# Mutating a nanobody against TsaB

The target is TsaB from Campylobacterales, a protein required for threonylcarbamoyladenosine formation in tRNA.

Target sequence: MRSVDVVVVALSTPLLVGIYEEKQLIESIESSEQSSALLPKLFEELLQRYTIDSITYANGPGSFMAIKISYLFLATLEIVKGIQLFGAWAFAFNDASPIKAMGKLYFHPTPNGVVMAPLGSQQPKPFALPLSWESIAKRSDALPNYILPAV

Starting nanobody, numbered sequentially rather than by an antibody scheme: QVQLQESGGGLVQAGGSLRLSCAASGRTSSIKSFGWFRQAPGKEREFVATIRWSDGRTYYTDSVKGRFTISRDNAKNTVYLQMNSLKPDDTAVYYCAATDHAFSGRLFQLLQDYWGQGTQVTVSS

Backbone model:
């Protein structure tokens, strides 16, 4: 079977899943289905067709429930199938633009981490999958990143 | 709920052409990708082609690449399969399929939400 790396961005609707072969994006899935319903169906099929070397998921900042749901499923795959799970900053998937937090506040990237502030002049961008898997800064600590430095 | 209705099948001589149509009705605004599958007698259903609804990106199985063209008409919620240079091996029941997920390629064959009833294509030598 062909070897691939998989990237999951389940921070908002739509959910994005990318299939990377030889570190380049070869396929993508975009869905408005909830990750709790889609991810089990999708990975059941992917595991029949590919050897999955790793999964990288957007571990935050972002919606607490969306990150938790995707993490719980993917962490189960890591345990059950022995697939390496990586976390990646959510900002790696939207050109470092603001991410909706709560109320009128957004997560903003800074040199020292993330701050919550109202939306400024920079507008949120939709999440997208990079063409290069290597361009995604990955962390072996795949725990959800809900707790951010206060400003 | 979505209903898919294929049409345009029939008998054609090798080297000839046919155009299949698939008209979608019902809650069609949720559909993000369409595709065609085919099933020859005694064989498993196989993927033929897919089109992503938003931007028209297409993907074809190798055996039809260069001979078949999938296209869409957004106003009519209709997908077409133009089949040229037909071979006896193309003889099959052709099924239209659709899904609420947007696929960029062959992984369309993983998650089909809706199926048509099929249309017979017979290519005589």
């Amino acid at each position: 079977m062909r070897s691939v790396d998989v990237v999951v961005v389940a921070l908002s609707t739509p959910l994005l899943v990318g299939i990377y072969e030889e570190k380049q994006l070869i396929e993508s899935i975009e869905s408005s289905e909830q990750s709790s319903a889609l991810l089990p169906k999708l990975f059941e099929e992917l595991l029949q067709r590919y050897t999955i070397d790793s999964i990288t998921y957007a571990n935050g900042p972002g919606s607490f429930m969306a990150i938790k749901i995707s993490y719980l499923f993917l962490a189960t795959l890591e345990i059950v199938k022995g697939i390496q799970l990586f976390g990646a900053w959510a900002f790696a998937f939207n050109d470092a633009s603001p991410i909706k937090a709560m109320g009128k506040l957004y997560f903003h990237p800074t040199p020292n981490g993330v701050v919550m502030a109202p939306l400024g002049s920079q507008q949120p961008k939709p999440f997208a999958l990079p063409l290069s898997w290597e361009s995604i800064a990955k962390r072996s600590d795949a725990l959800p990143n809900y707790i951010l430095p206060a400003v | 709920q979505v209903q898919l209705q294929e049409s345009g099948g029939g008998l054609v001589q090798a080297g000839g052409s046919l155009r299949l149509s698939c008209a979608a009705s019902g809650r069609t605004s949720s559909i993000k990708s369409f595709g065609w599958f085919r099933q020859a007698p005694g064989k498993e259903r196989e993927f033929v082609a897919t089109i992503r609804w938003s931007d028209g990106r297409t993907y074809y199985t190798d055996s039809v690449k260069g001979r078949f063209t999938i296209s869409r008409d957004n106003a009519k919620n209709t997908v077409y399969l133009q089949m040229n240079s037909l071979k006896p091996d193309d003889t099959a029941v052709y099924y239209c399929a659709a899904t609420d997920h947007a696929f960029s390629g062959r992984l369309f064959q993983l998650l089909q939400d809706y199926w048509g009833q099929g249309t017979q294509v017979t290519v005589s030598s």

All structures and binding outcomes here are computed predictions, and none comes from an experiment.

## Variant 1

How would you characterise the impact of L107P and L110S, both in the binder's CDR3 loop, on the bound state?

Prediction: The bound state is stabilised. Leu107 lies against target Ile19, Glu27 and Leu46, with a backbone hydrogen bond to Glu27, whereas Pro107 bonds through its backbone to target Arg49. Leu110 rests on target Glu45 and Arg49, while Ser110 hydrogen-bonds to Glu45 through both backbone and side chain.

The binder also shifts: its Arg106 loses a backbone bond to target Glu27, and its Phe108 settles onto target Ile29, Leu42 and Glu45. This new seating may explain the gain, though neither mutation can be credited alone. Both enter the running best.

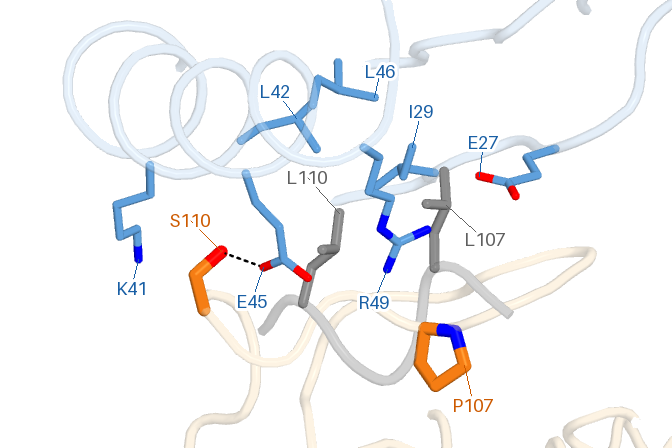
L107P and L110S near target Glu27, Glu45 and Arg49, with old side chains gray, new ones orange and target residues blue. These views use one predicted model apiece and draw its polar contacts as dashes; some don't hold up in repeat predictions, and the text doesn't count them.

## Variant 2

How would R106W and S110H change the interaction with the target?

Prediction: They would weaken it greatly. In the running best, Arg106 lies against target Arg49 and Ser110 bonds to target Glu45. With both replaced, the binder cannot be placed reliably. The rings may be hard to fit beside the target helix, but their effects cannot be separated. Neither is kept.

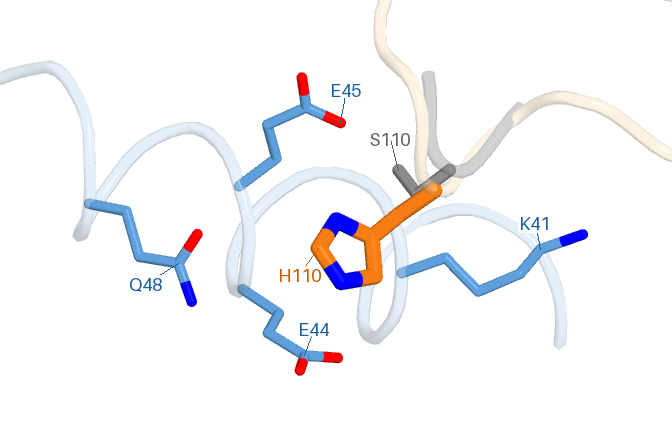
S110H with target Lys41, Glu44, Glu45 and Gln48.

## Variant 3

Up, down, or flat: binding after S110D?

Prediction: Flat, or nearly so. Asp110 retains the backbone bond to target Glu45, loses serine's side-chain bond, and brings a negative charge near target Glu44 and Glu45. This tolerance suggests that the backbone bond matters more than the hydroxyl. Ser110 stays.

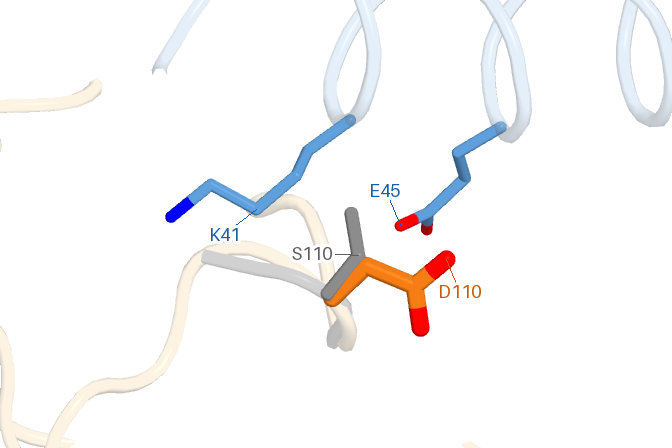
S110D beside target Lys41 and Glu45.

## Variant 4

What does F103W do to the bound state?

Prediction: The bound state is strongly destabilised. The binder's Phe103 sits against Ile29 on a target strand, and with tryptophan no dependable arrangement emerges. Both side chains are aromatic, so the size or shape of the indole is the likely difficulty. Phe103 stays.

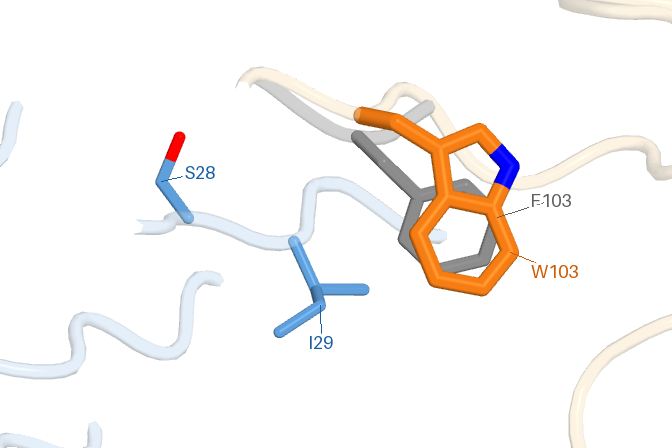
F103W beside target Ser28 and Ile29.

## Variant 5

How would R106K change the interaction with the target?

Prediction: It likely wouldn't change it. Like arginine, Lys106 rests against target Arg49 and holds a positive charge close to it. Both the contact and the possible repulsion persist, and the running best keeps Arg106.

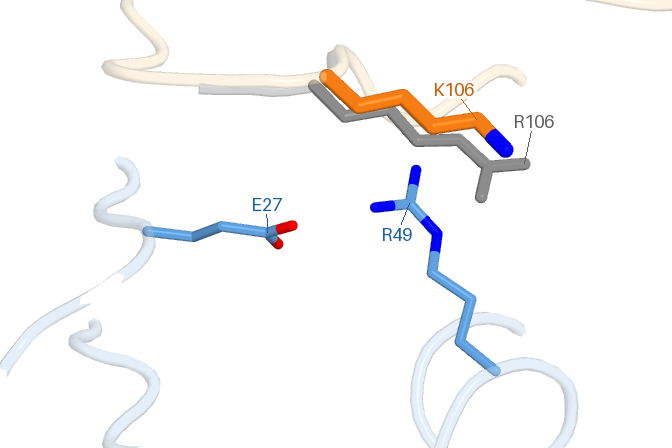
R106K with target Glu27 and Arg49.

## Variant 6

Up, down, or flat: binding after F108R?

Prediction: Down, sharply. The binder's Phe108 contacts target Ile29 on the strand and Leu42, Glu45, Leu46 and Arg49 on the helix. The arginine variant yields no trustworthy complex, probably because a charged group is a poor substitute for a ring among these isoleucine and leucine side chains. Phe108 stays.

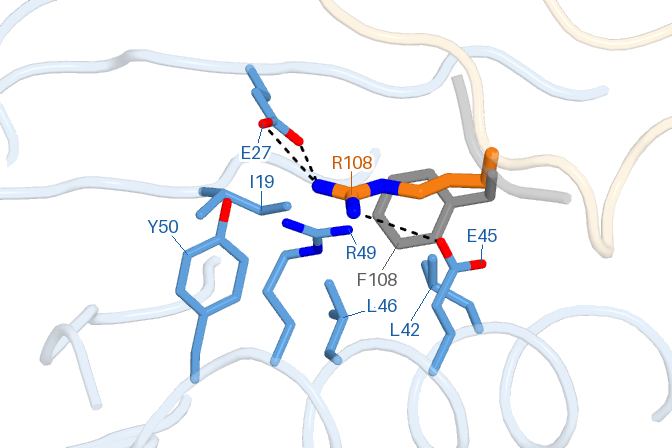
F108R among target Ile19, Leu42, Glu45, Leu46 and Arg49.

## Variant 7

How would you characterise the impact of R106W and L111W on the bound state?

Prediction: The bound state is greatly destabilised. Beforehand, Arg106 touches target Arg49, while Leu111, further along CDR3, meets target Leu38 and Lys41. Afterwards, the binder's position is uncertain. Either tryptophan could crowd the helix, and since R106W again has a partner, its own effect is unknown. Both are dropped.

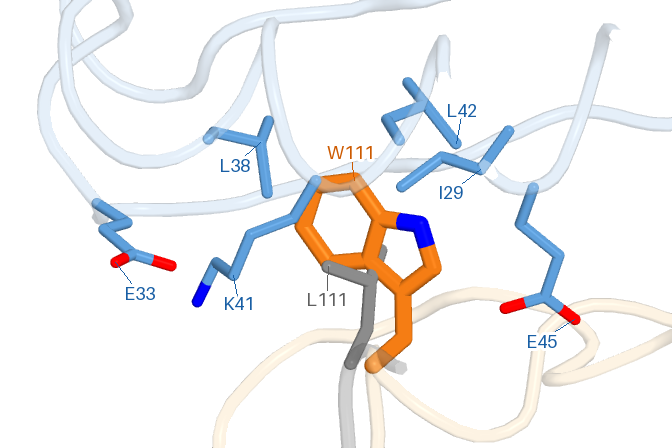
L111W, overlaid on the earlier design's pose, near target Ile29, Leu38, Lys41 and Leu42.

## Variant 8

How would R106T change the interaction with the target?

Prediction: It would leave it much the same. Thr106 still touches target Arg49, adds a backbone hydrogen bond to it and removes the like charge. These changes bring no clear benefit, suggesting that charge matters little at this position. Arg106 stays.

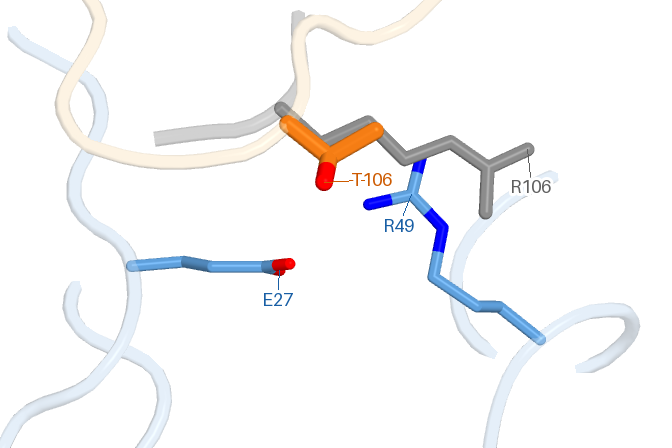
R106T with target Glu27 and Arg49.

## Variant 9

Up, down, or flat: binding after L111Y?

Prediction: Down, by a wide margin. The binder's Leu111 fits against Leu38 and Lys41 of the target helix, whereas tyrosine leaves no convincing binding mode. A longer, rigid ring with a polar tip may not fit where leucine does. Leu111 stays.

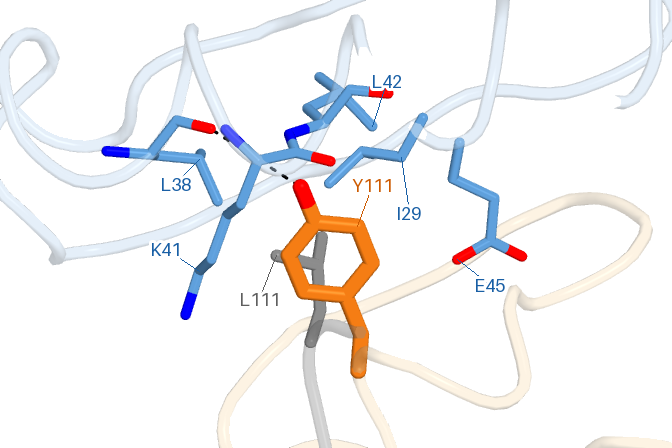
L111Y near target Ile29, Leu38, Lys41 and Leu42.

## Variant 10

What is the impact of L111D on the bound state?

Prediction: The bound state is severely destabilised. Aspartate could in principle pair with target Lys41, but the variant has no reliable placement. It probably sacrifices leucine's nonpolar contact with target Leu38 and the lysine's carbon chain. Taken with L111Y, this points to a need for moderate size and hydrophobicity. Leu111 stays.

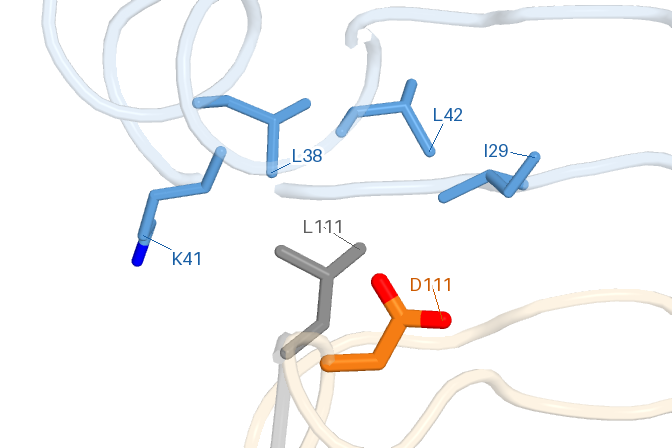
L111D, overlaid on the earlier design's pose, near target Ile29, Leu38, Lys41 and Leu42.

## Variant 11

How would A102I change the interaction with the target?

Prediction: It would strengthen it greatly. Ala102, early in CDR3, forms a backbone-to-backbone hydrogen bond with Glu30 on the target strand. Ile102 preserves that bond and adds packing against Glu30, while the binder's Leu111 gains contact with target Ile29.

Beta-branched residues favour an extended backbone, so isoleucine may steady the strand pairing as well as cover more surface. A102I joins the running best.

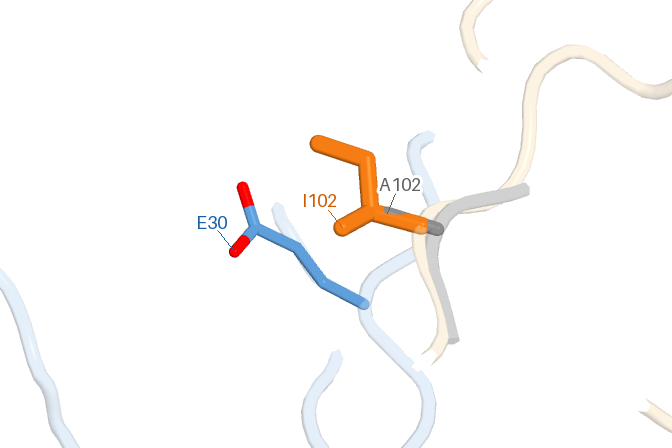
A102I beside target Glu30.

## Variant 12

Up, down, or flat: binding after R106P?

Prediction: Down, steeply. Arg106 leans on target Arg49, despite the like charges of that residue and target Arg2. Pro106 only grazes target Glu27 and Arg49. The binder's Ser104 gains hydrogen bonds to target Ser28, but its Leu111 loses contact with target Ile29.

Since threonine is tolerated at 106, loss of charge is an unlikely cause. Reduced packing or proline's constrained backbone is more plausible. Arg106 stays.

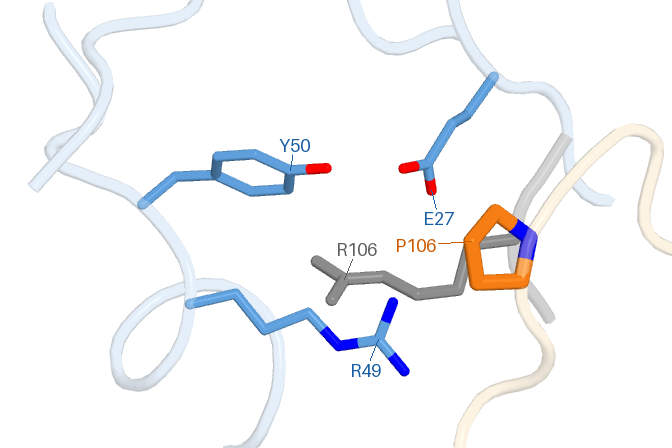
R106P with target Glu27, Arg49 and Tyr50.

## Variant 13

How do F103Y and S110G together affect the bound state?

Prediction: The bound state is strongly destabilised. Tyr103 keeps phenylalanine's contact with target Ile29. Ser110 bonds to target Glu45 and the backbone of Lys41, whereas Gly110 hardly reaches Glu45.

Elsewhere, binder His101 and Gln109 lose their bonds to target Glu33 and Glu45, respectively. Binder Leu111 trades target Ile29 for Leu42, and binder Arg106 gains a backbone bond to target Arg49. Glycine may loosen the loop, or the tyrosine hydroxyl may displace it. Neither mutation is kept.

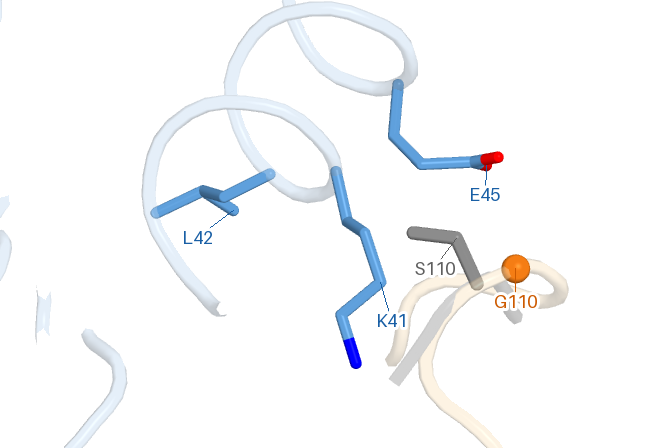
S110G with target Lys41, Leu42 and Glu45.

## Variant 14

How would S104R change the interaction with the target?

Prediction: It would strengthen it. The binder's Ser104 pairs backbone to backbone with target Ser28. Arg104 maintains this bond and lays its side chain against target Leu25 and Ser28. No salt bridge appears, so the gain probably reflects arginine's reach across the strand surface. S104R joins the running best.

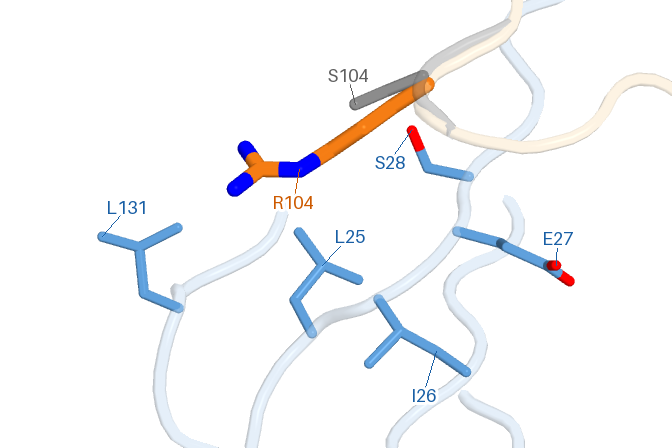
S104R near target Leu25, Ile26, Glu27, Ser28 and Leu131.

## Variant 15

Up, down, or flat: binding after F108I and S110R?

Prediction: Down. Ile108 still meets target Ile29, Leu42 and Glu45, but loses phenylalanine's contacts with Ile19, Leu46 and Arg49. Arg110 keeps the backbone bond to target Glu45, rests on Lys41 and forms a salt bridge with Glu44, while giving up serine's side-chain bonds. Binder Leu111 also loses target Ile29.

Poorer filling at 108 may outweigh the salt bridge, although this pair isolates neither effect. Both mutations are dropped.

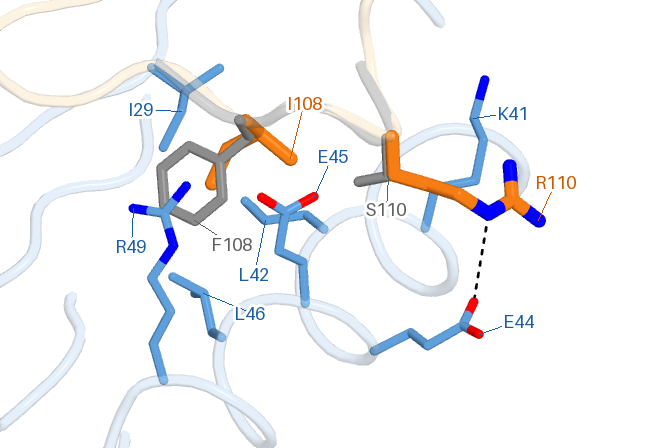
F108I and S110R among target Ile29, Lys41, Leu42, Glu44, Glu45 and Leu46.

## Variant 16

How would you characterise the impact of Q109I on the bound state?

Prediction: The bound state is essentially unaltered. Gln109 hydrogen-bonds to target Glu45 through its backbone, and Ile109 does the same, which probably explains why swapping a polar side chain for a nonpolar one matters so little. Gln109 stays.

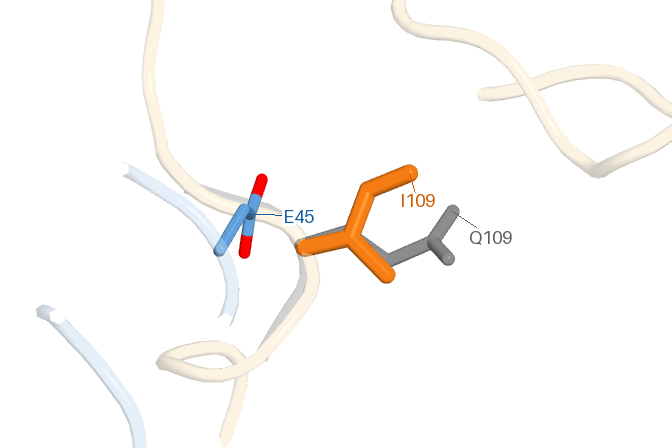
Q109I beside target Glu45.

## Variant 17

How would R104G and F108D change the interaction with the target?

Prediction: They would weaken it greatly. Arg104 covers target Leu25 and Ser28, and Phe108 fills a patch including target Ile19, Ile29, Leu42 and Leu46. The variant has no well-defined bound position. Glycine removes a side chain and aspartate offers charge to a hydrophobic surface, so either or both could be responsible. Neither is kept.

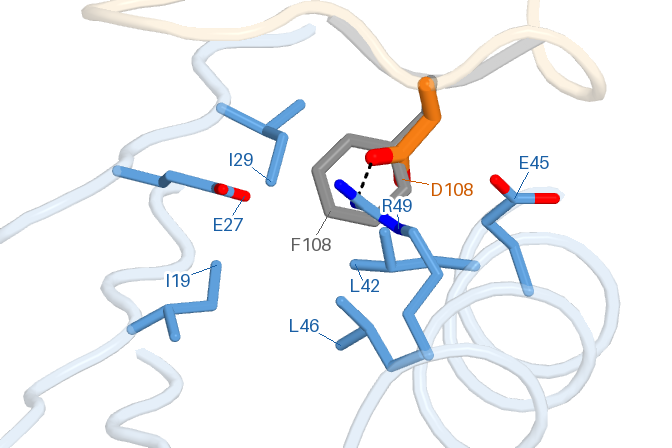
F108D among target Ile19, Ile29, Leu42, Glu45 and Leu46.

## What this target wants from a binder

The best design overall carries A102I, S104R, L107P and L110S. It is predicted to bind far better than the starting nanobody, and its interface is modelled with confidence.

Final sequence: QVQLQESGGGLVQAGGSLRLSCAASGRTSSIKSFGWFRQAPGKEREFVATIRWSDGRTYYTDSVKGRFTISRDNAKNTVYLQMNSLKPDDTAVYYCAATDHIFRGRPFQSLQDYWGQGTQVTVSS

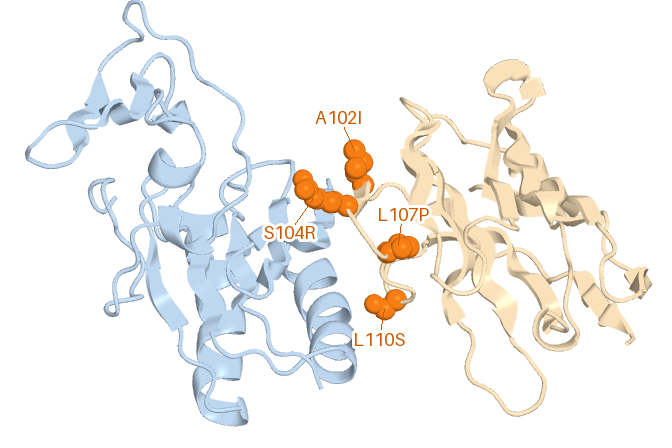
The final complex, with the target pale blue, the binder pale orange and side chains that differ from the start shown as orange spheres.

The predictions favour a CDR3 that pairs with the target strand and also covers the neighbouring helix. Along the strand, binder positions 102 and 104 bond to the backbone of target Glu30 and Ser28, and do better with side chains that add packing: branched isoleucine at 102 and long arginine at 104. Binder His101 hydrogen-bonds to target Ser31 and Glu33, though no variant tests it, and binder Phe103 covers target Ile29.

Towards the helix, the predictions favour phenylalanine at binder position 108, spanning target Ile19, Ile29, Leu42 and Leu46, and leucine at 111, against target Ile29, Leu38 and Lys41. Pro107 and Ser110 are favoured as a pair, although aspartate also serves at 110. There is further latitude at 106, which accepts lysine or threonine, and at 109, which accepts isoleucine.

The predictions argue against tryptophan at 103, proline at 106, arginine at 108, and tyrosine or aspartate at 111. They also disfavour the combinations containing tyrosine at 103, glycine at 104, tryptophan at 106 or 111, isoleucine or aspartate at 108, and histidine, glycine or arginine at 110, although the individual cost of each remains unresolved.